# Nanobody substitutions against a pyrroloquinoline quinone biosynthesis protein

The nanobody covered a surface of loops and helices on a bacterial pyrroloquinoline quinone biosynthesis protein, where a hydrophobic patch lay among polar and acidic side chains.

Target: MKRNSDFMLRDIAGEVVLVPTGQATQQFNGLITLNEVAAFIWKNLDEAGTREQLVKMILDEFEVDQKTAEADVDGFINALKEHDMIVE

Starting nanobody: QVQLQESGGGLVQPGGSLRLSCAASGSITSFLSMGWYRQPPGKQREWVATINVFGGIRYADSVKGRFAISRDNAKNTVYLQMNDLKPEDTAVYYCNAERGIAESWGQGTQVTVSS

Here is the predicted structure of the unmutated complex.
Amino acid sequence: MKRNSDFMLRDIAGEVVLVPTGQATQQFNGLITLNEVAAFIWKNLDEAGTREQLVKMILDEFEVDQKTAEADVDGFINALKEHDMIVE
Amino acid sequence: QVQLQESGGGLVQPGGSLRLSCAASGSITSFLSMGWYRQPPGKQREWVATINVFGGIRYADSVKGRFAISRDNAKNTVYLQMNDLKPEDTAVYYCNAERGIAESWGQGTQVTVSS
Repeated sequence: MKRNSDFMLRDIAGEVVLVPTGQATQQFNGLITLNEVAAFIWKNLDEAGTREQLVKMILDEFEVDQKTAEADVDGFINALKEHDMIVE
Repeated sequence: QVQLQESGGGLVQPGGSLRLSCAASGSITSFLSMGWYRQPPGKQREWVATINVFGGIRYADSVKGRFAISRDNAKNTVYLQMNDLKPEDTAVYYCNAERGIAESWGQGTQVTVSS
């Protein structure tokens, strides 16, 4: 899986956001704020390529257990799929 | 069509707290954003707080530091914890959910802050 290239990551006024571009502007009417964990997953999504690698990266970066890391990764990936923000 | 139902409103003294709930009839992860608006007596509806599916949160300046928005995807519910309530917080509070330009609204719950 990899990120939809129609979303550009920006840091604006201390907030990490996704800026819709191209085709994405037809479905999204503004900036999409990401929390710290969500921003980390997005930044590493293409390099990780898989759910399992994302979970490993989360466990290495944050003070969380396996179940929490899996739930966070699964929830974020499902939301990205639901809103056409990743390509499988 | 997902339906939204607010609850938790009521009468409270200044300085008090209330917790509003917005229960959805379906999955709330299908909306990019959910939030709260309020309509004070005799005024136009105004934005209060928003939480998106990625955990991004924003507040109106008038409530920042006093109100906290959260979501529970398993219960399909969004919450608004309102602390240090003031008479100017008196309003009908509405839950809103957005996907692109499509919106769903609840029926509203009355919050009255009065001594």

Nothing was measured in the lab: every structure was modelled, and every effect was judged from the predicted interface. Numbering runs sequentially along each chain, without an antibody scheme. Each candidate was compared with its parent, the best design up to that point.

## Val53→Met and Gly56→Ser

In the binder's CDR2, Val53 rested on target Ala79, and Gly56 grazed target Thr33 and Asn35. The pair was predicted to be harmful. No reliable pose emerged, and either larger side chain may have caused crowding.

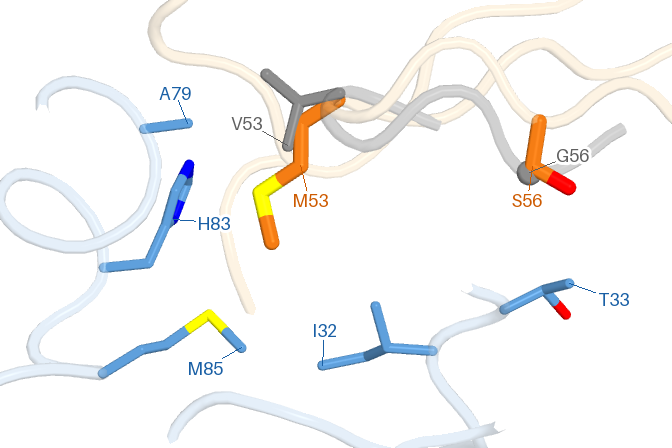
Val53→Met and Gly56→Ser near target Thr33 and Ala79, with old side chains gray, new ones orange and target residues blue. Only one of the repeated predictions is pictured each time, with dashes for its possible hydrogen bonds; only those that persist from model to model count as bonds in the text.

## Leu32→Tyr

Leu32, in CDR1, lay against target Phe28. Tyrosine here was predicted to be harmful. The binder could not be placed with confidence, perhaps because the ring needed more room than leucine.

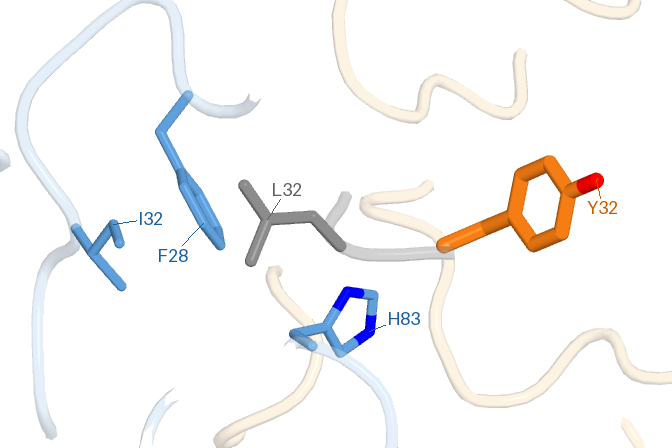
Leu32→Tyr laid onto the parent's pose, near target Phe28, Ile32 and His83.

## Leu32→Ile and Gly55→His

Binder Leu32 leaned on target Phe28, while Gly55 in CDR2 brushed target Asn35. Together the substitutions were predicted to be helpful, and this candidate became the parent. Isoleucine reached both Phe28 and His83 of the target, and binder Thr29 gained a hydrogen bond to target Glu82. His55 still only brushed Asn35. Isoleucine's branching may have fitted better, though neither substitution was tested alone.

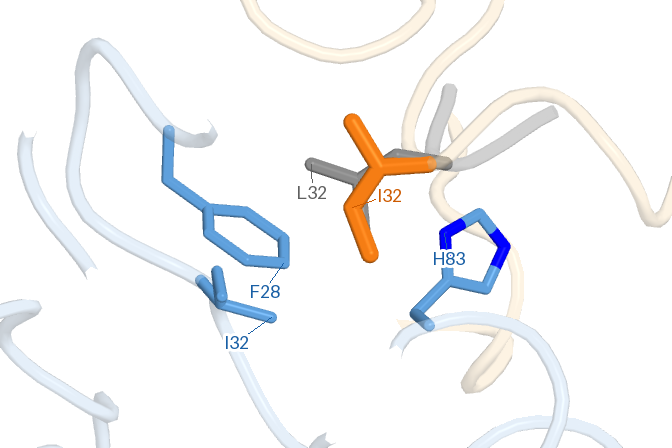
Leu32→Ile beside target Phe28, Ile32 and His83.

## Arg58→Trp

Arg58, in CDR2, formed a salt bridge with target Glu15. The prediction for tryptophan was a harmful one. The ring settled on target Thr33, which apparently did not repay the lost charge pair.

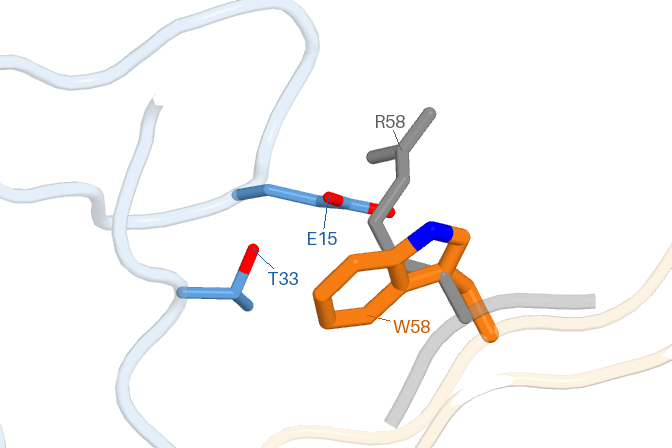
Arg58→Trp with target Glu15 and Thr33.

## Ile32→Tyr

Binder Ile32 sat against target Phe28 and His83. This substitution was predicted to be very harmful. Tyrosine again left the pose uncertain, consistent with a space too tight for it.

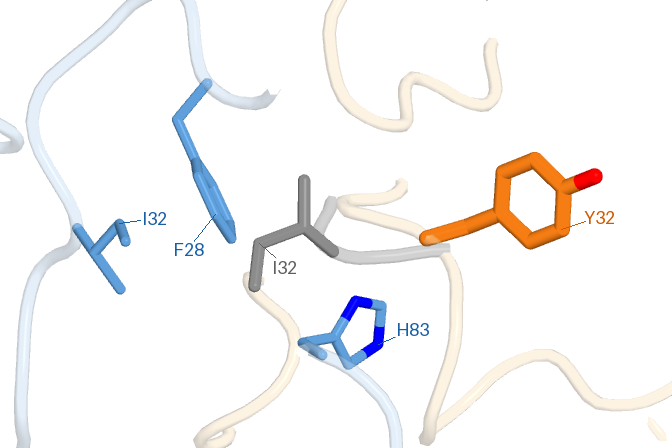
Ile32→Tyr laid onto the parent's pose, near target Phe28, Ile32 and His83.

## Phe31→Leu and Arg58→Glu

Phe31, in CDR1, only skimmed target His83, while binder Arg58 paired with target Glu15. The combination was predicted to be strongly harmful, and no dependable pose was found. Glutamate probably repelled Glu15, but the loss of the Phe31 ring may also have mattered.

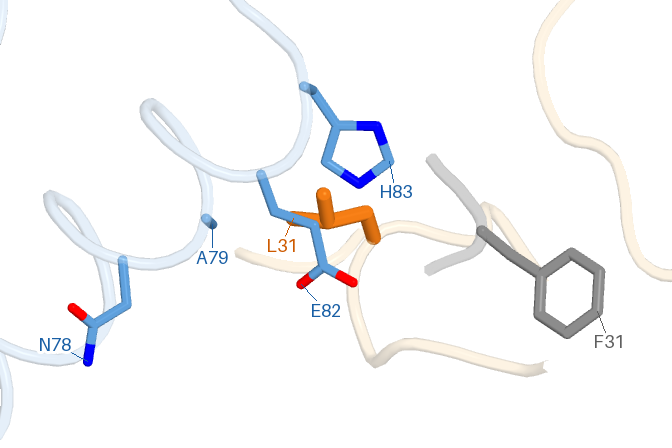
Phe31→Leu laid onto the parent's pose, near target Ala79, Glu82 and His83.

## Thr29→Ser and Ile32→Leu

In CDR1, Thr29 hydrogen-bonded to target Glu82 and, through its backbone, to target His83, while Ile32 met target Phe28 and His83. Changing both was predicted to be harmful. Ser29 lost those bonds, and Leu32 kept only Phe28. Binder Arg99 formed a salt bridge with Glu82, seemingly too little to offset the looser CDR1.

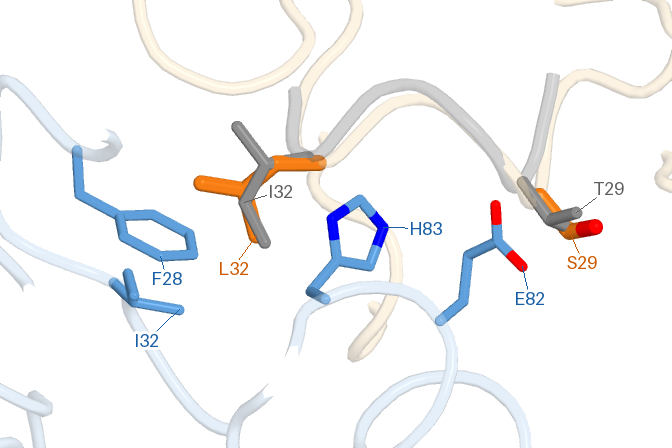
Ile32→Leu and Thr29→Ser with target Phe28, Glu82 and His83.

## Ile32→Val

Binder Ile32 spanned target Phe28 and His83. Shortening it by one carbon was predicted to be very harmful. No trustworthy pose remained, suggesting that branching alone was insufficient without the reach of isoleucine or leucine.

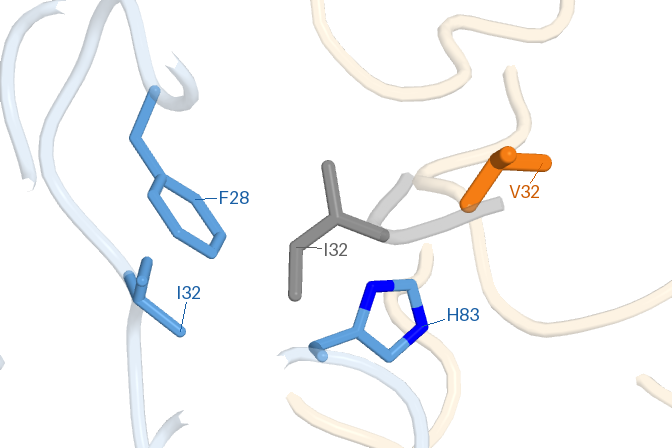
Ile32→Val laid onto the parent's pose, near target Phe28, Ile32 and His83.

## Ser30→Leu and Ile101→Ser

Ser30 in CDR1 lightly touched target Glu82 and His83, as Ile101 in CDR3 did target Gln26 and Gln27. The predicted effect was severely harmful, with no confident placement. Such faint original contacts did not explain the result.

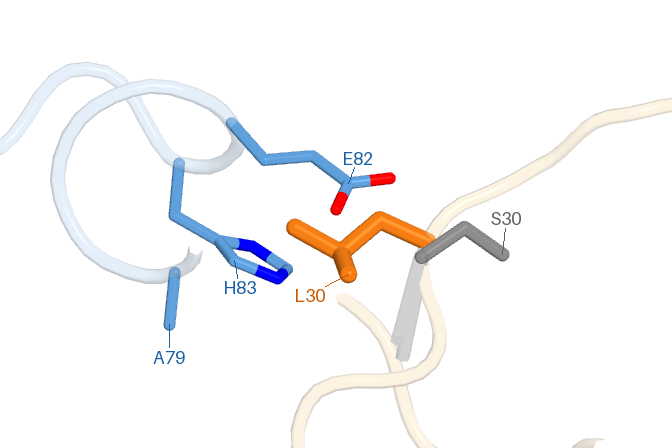
Ser30→Leu laid onto the parent's pose, near target Ala79, Glu82 and His83.

## Ile101→Lys

Binder Ile101 made only glancing contact with target Gln26 and Gln27. Lysine was predicted to be helpful and was carried forward. It hydrogen-bonded to the backbone of target Thr25 and lay along Gln26, while the backbone of binder Gly100 bonded to target Asn29. A long, flexible chain ending in a hydrogen-bond donor probably suited this polar edge.

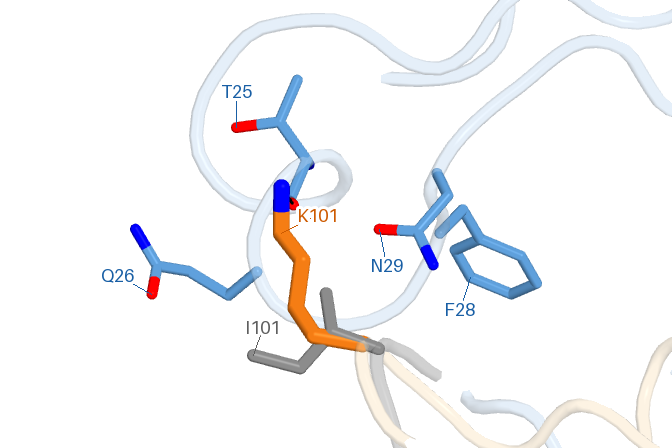
Ile101→Lys with target Thr25, Gln26, Phe28 and Asn29.

## Phe31→Tyr and Ile32→Gly

Binder Phe31 grazed target His83, and binder Ile32 pressed on target Phe28 and His83. These substitutions were predicted to be very harmful. Tyr31 stayed peripheral, and Gly32 scarcely reached either partner. Binder Ser30 gained a hydrogen bond to target Glu82, but Gly100 lost its bond to target Asn29. The missing hydrophobic side chain was a plausible cause, though not isolated.

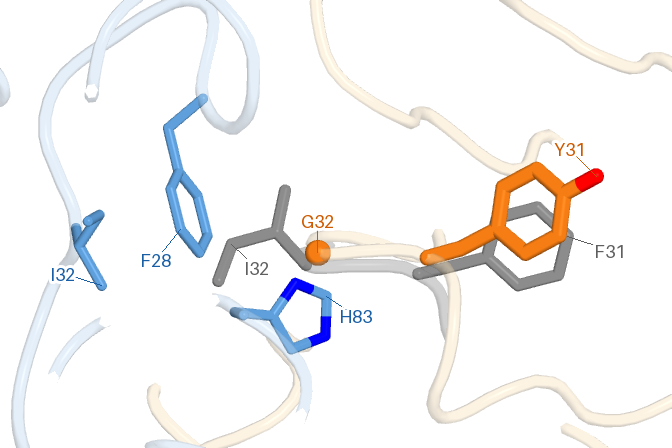
Ile32→Gly and Phe31→Tyr with target Phe28, Ile32 and His83.

## Phe31→Ile and Gly100→Thr

Binder Phe31 lay at the fringe of target His83, and the backbone of Gly100 in CDR3 bonded to target Asn29. Replacing both was predicted to be markedly harmful. Ile31 remained marginal, and Thr100 traded its bond for contact with target Gln27. Binder Thr29 lost its hydrogen bonds and binder Ile32 left His83, so either substitution may have displaced CDR1.

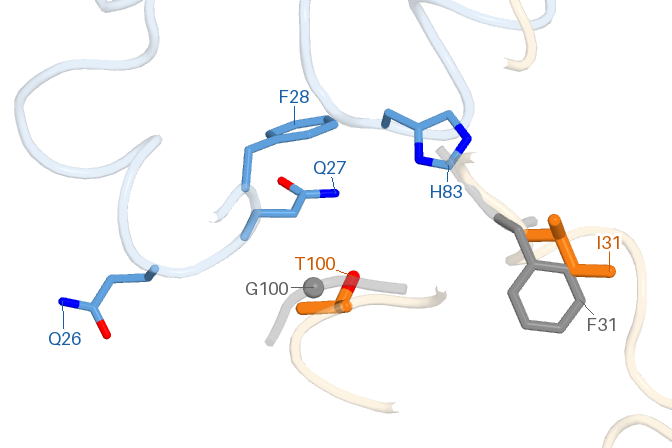
Gly100→Thr and Phe31→Ile with target Gln26, Gln27, Phe28 and His83.

## Val53→Ile and Phe54→Ile

Binder Val53 touched target Ala79, and its CDR2 neighbor Phe54 nestled among target Ile32, Leu34, Phe76, Ala79, Leu80 and Met85. This candidate's changes were predicted to be very harmful, and the pose became unreliable. Isoleucine probably could not fill the pocket as the ring had, although extra bulk at position 53 may have contributed.

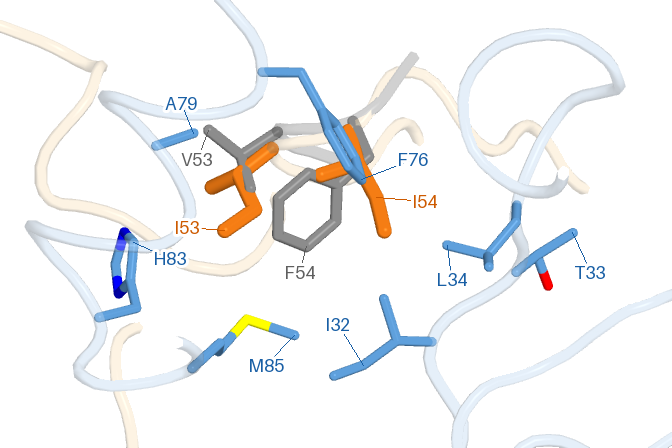
Phe54→Ile and Val53→Ile with target Ile32, Leu34, Phe76, Ala79 and Met85.

## Asn52→Ser and Gly56→Leu

In CDR2, Asn52 hydrogen-bonded to the backbone of target Thr33, and Gly56 skirted target Thr33 and Asn35. A strongly harmful effect was predicted, without a credible pose. Serine may have been too short to reach the target backbone, or leucine too bulky for glycine's place.

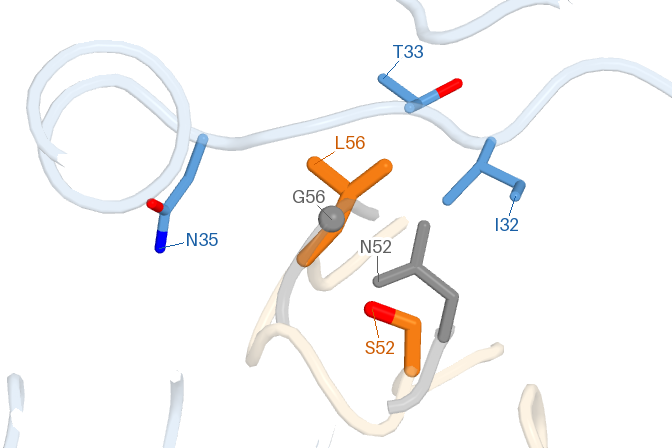
Gly56→Leu and Asn52→Ser with target Ile32, Thr33 and Asn35.

## Thr29→Val and Gly56→Tyr

Binder Thr29 bonded to target Glu82 and His83, while binder Gly56 passed close to target Thr33 and Asn35. The pair was predicted to be very harmful and yielded no secure pose. Valine lacked a hydroxyl for Glu82, and tyrosine may have crowded CDR2, but their effects could not be separated.

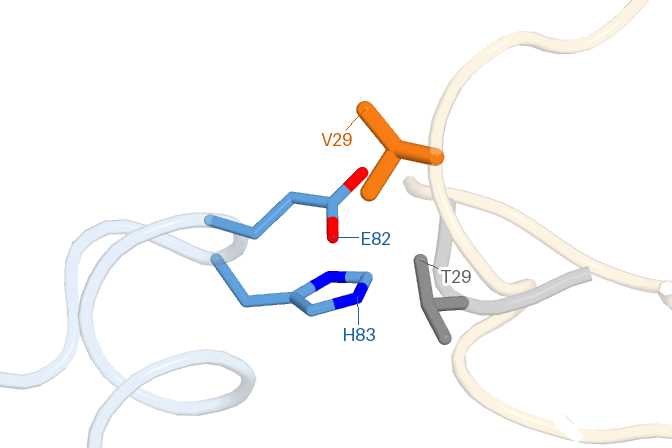
Thr29→Val laid onto the parent's pose, near target Glu82 and His83.

## Thr29→Ser

Binder Thr29 held target Glu82 by its side chain and His83 by its backbone. On its own, serine was predicted to be harmful. It kept the His83 bond but lost Glu82, which paired with binder Arg99, and Gly100 lost its bond to target Asn29. Threonine's methyl group may have helped orient the hydroxyl.

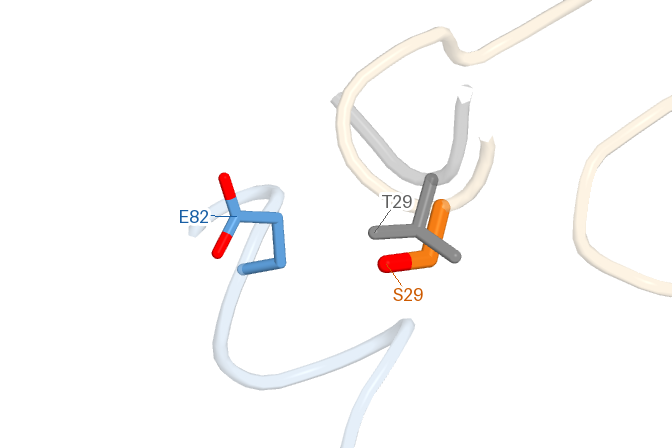
Thr29→Ser beside target Glu82.

## Asn52→Tyr

Binder Asn52 made a hydrogen bond to the backbone of target Thr33. Tyrosine was predicted to be helpful and was kept. It bonded to the backbone of target Leu31 and lay over target Ile32 and Thr33. Binder Phe54 and Gly56 gained backbone-to-backbone bonds with target Asn35 and Thr33, respectively, and His55 settled against Asn35, although Gly100 lost its bond to Asn29. The ring seemed to seat CDR2 more closely along the target loop.

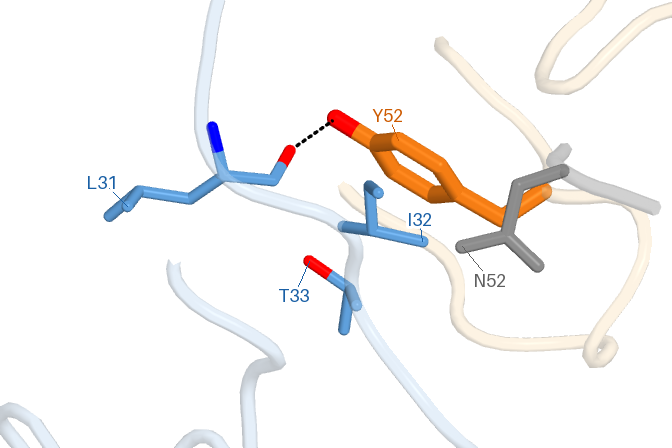
Asn52→Tyr with target Leu31, Ile32 and Thr33.

## The best design

Final nanobody: QVQLQESGGGLVQPGGSLRLSCAASGSITSFISMGWYRQPPGKQREWVATIYVFHGIRYADSVKGRFAISRDNAKNTVYLQMNDLKPEDTAVYYCNAERGKAESWGQGTQVTVSS

The best design carried Leu32→Ile, Asn52→Tyr, Gly55→His and Ile101→Lys. Its interface was modelled with confidence and was predicted to be far better than the starting one.

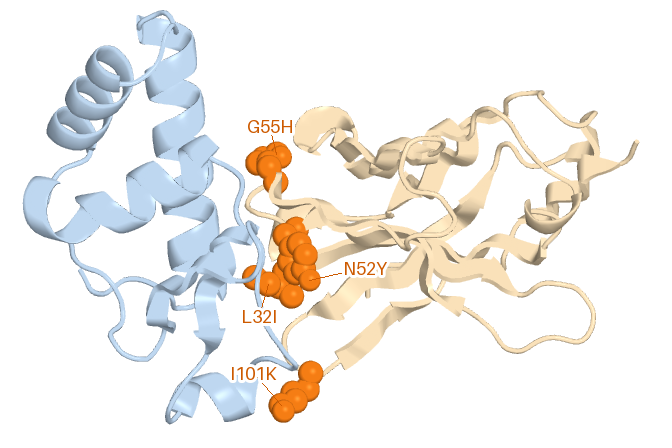
The final complex, with the target pale blue, the binder pale orange and side chains that differ from the start as orange spheres.

## What the predictions favored

The predictions favored a binder centered on CDR2. Phe54 filled the target's hydrophobic pocket of Ile32, Leu34, Phe76, Ala79, Leu80 and Met85, with the small Val53 beside it on Ala79. Tyr52 offered both a ring for packing and a hydroxyl for the backbone of target Leu31. His55 lay on target Asn35, though its own contribution was not established.

Around this core, the preferred binder residues were isoleucine at 32 against target Phe28, Ile32 and His83, threonine at 29 for target Glu82 and His83, positively charged arginine at 58 for target Glu15, and lysine at 101 for target Thr25 and Gln26.

The predictions argued against tyrosine or undersized residues at binder position 32, serine at 29, and giving up the charge at 58. Replacing binder Ser30, Phe31, Val53, Phe54, Gly56 or Gly100 also fared poorly, but always alongside another substitution, so those warnings were less certain.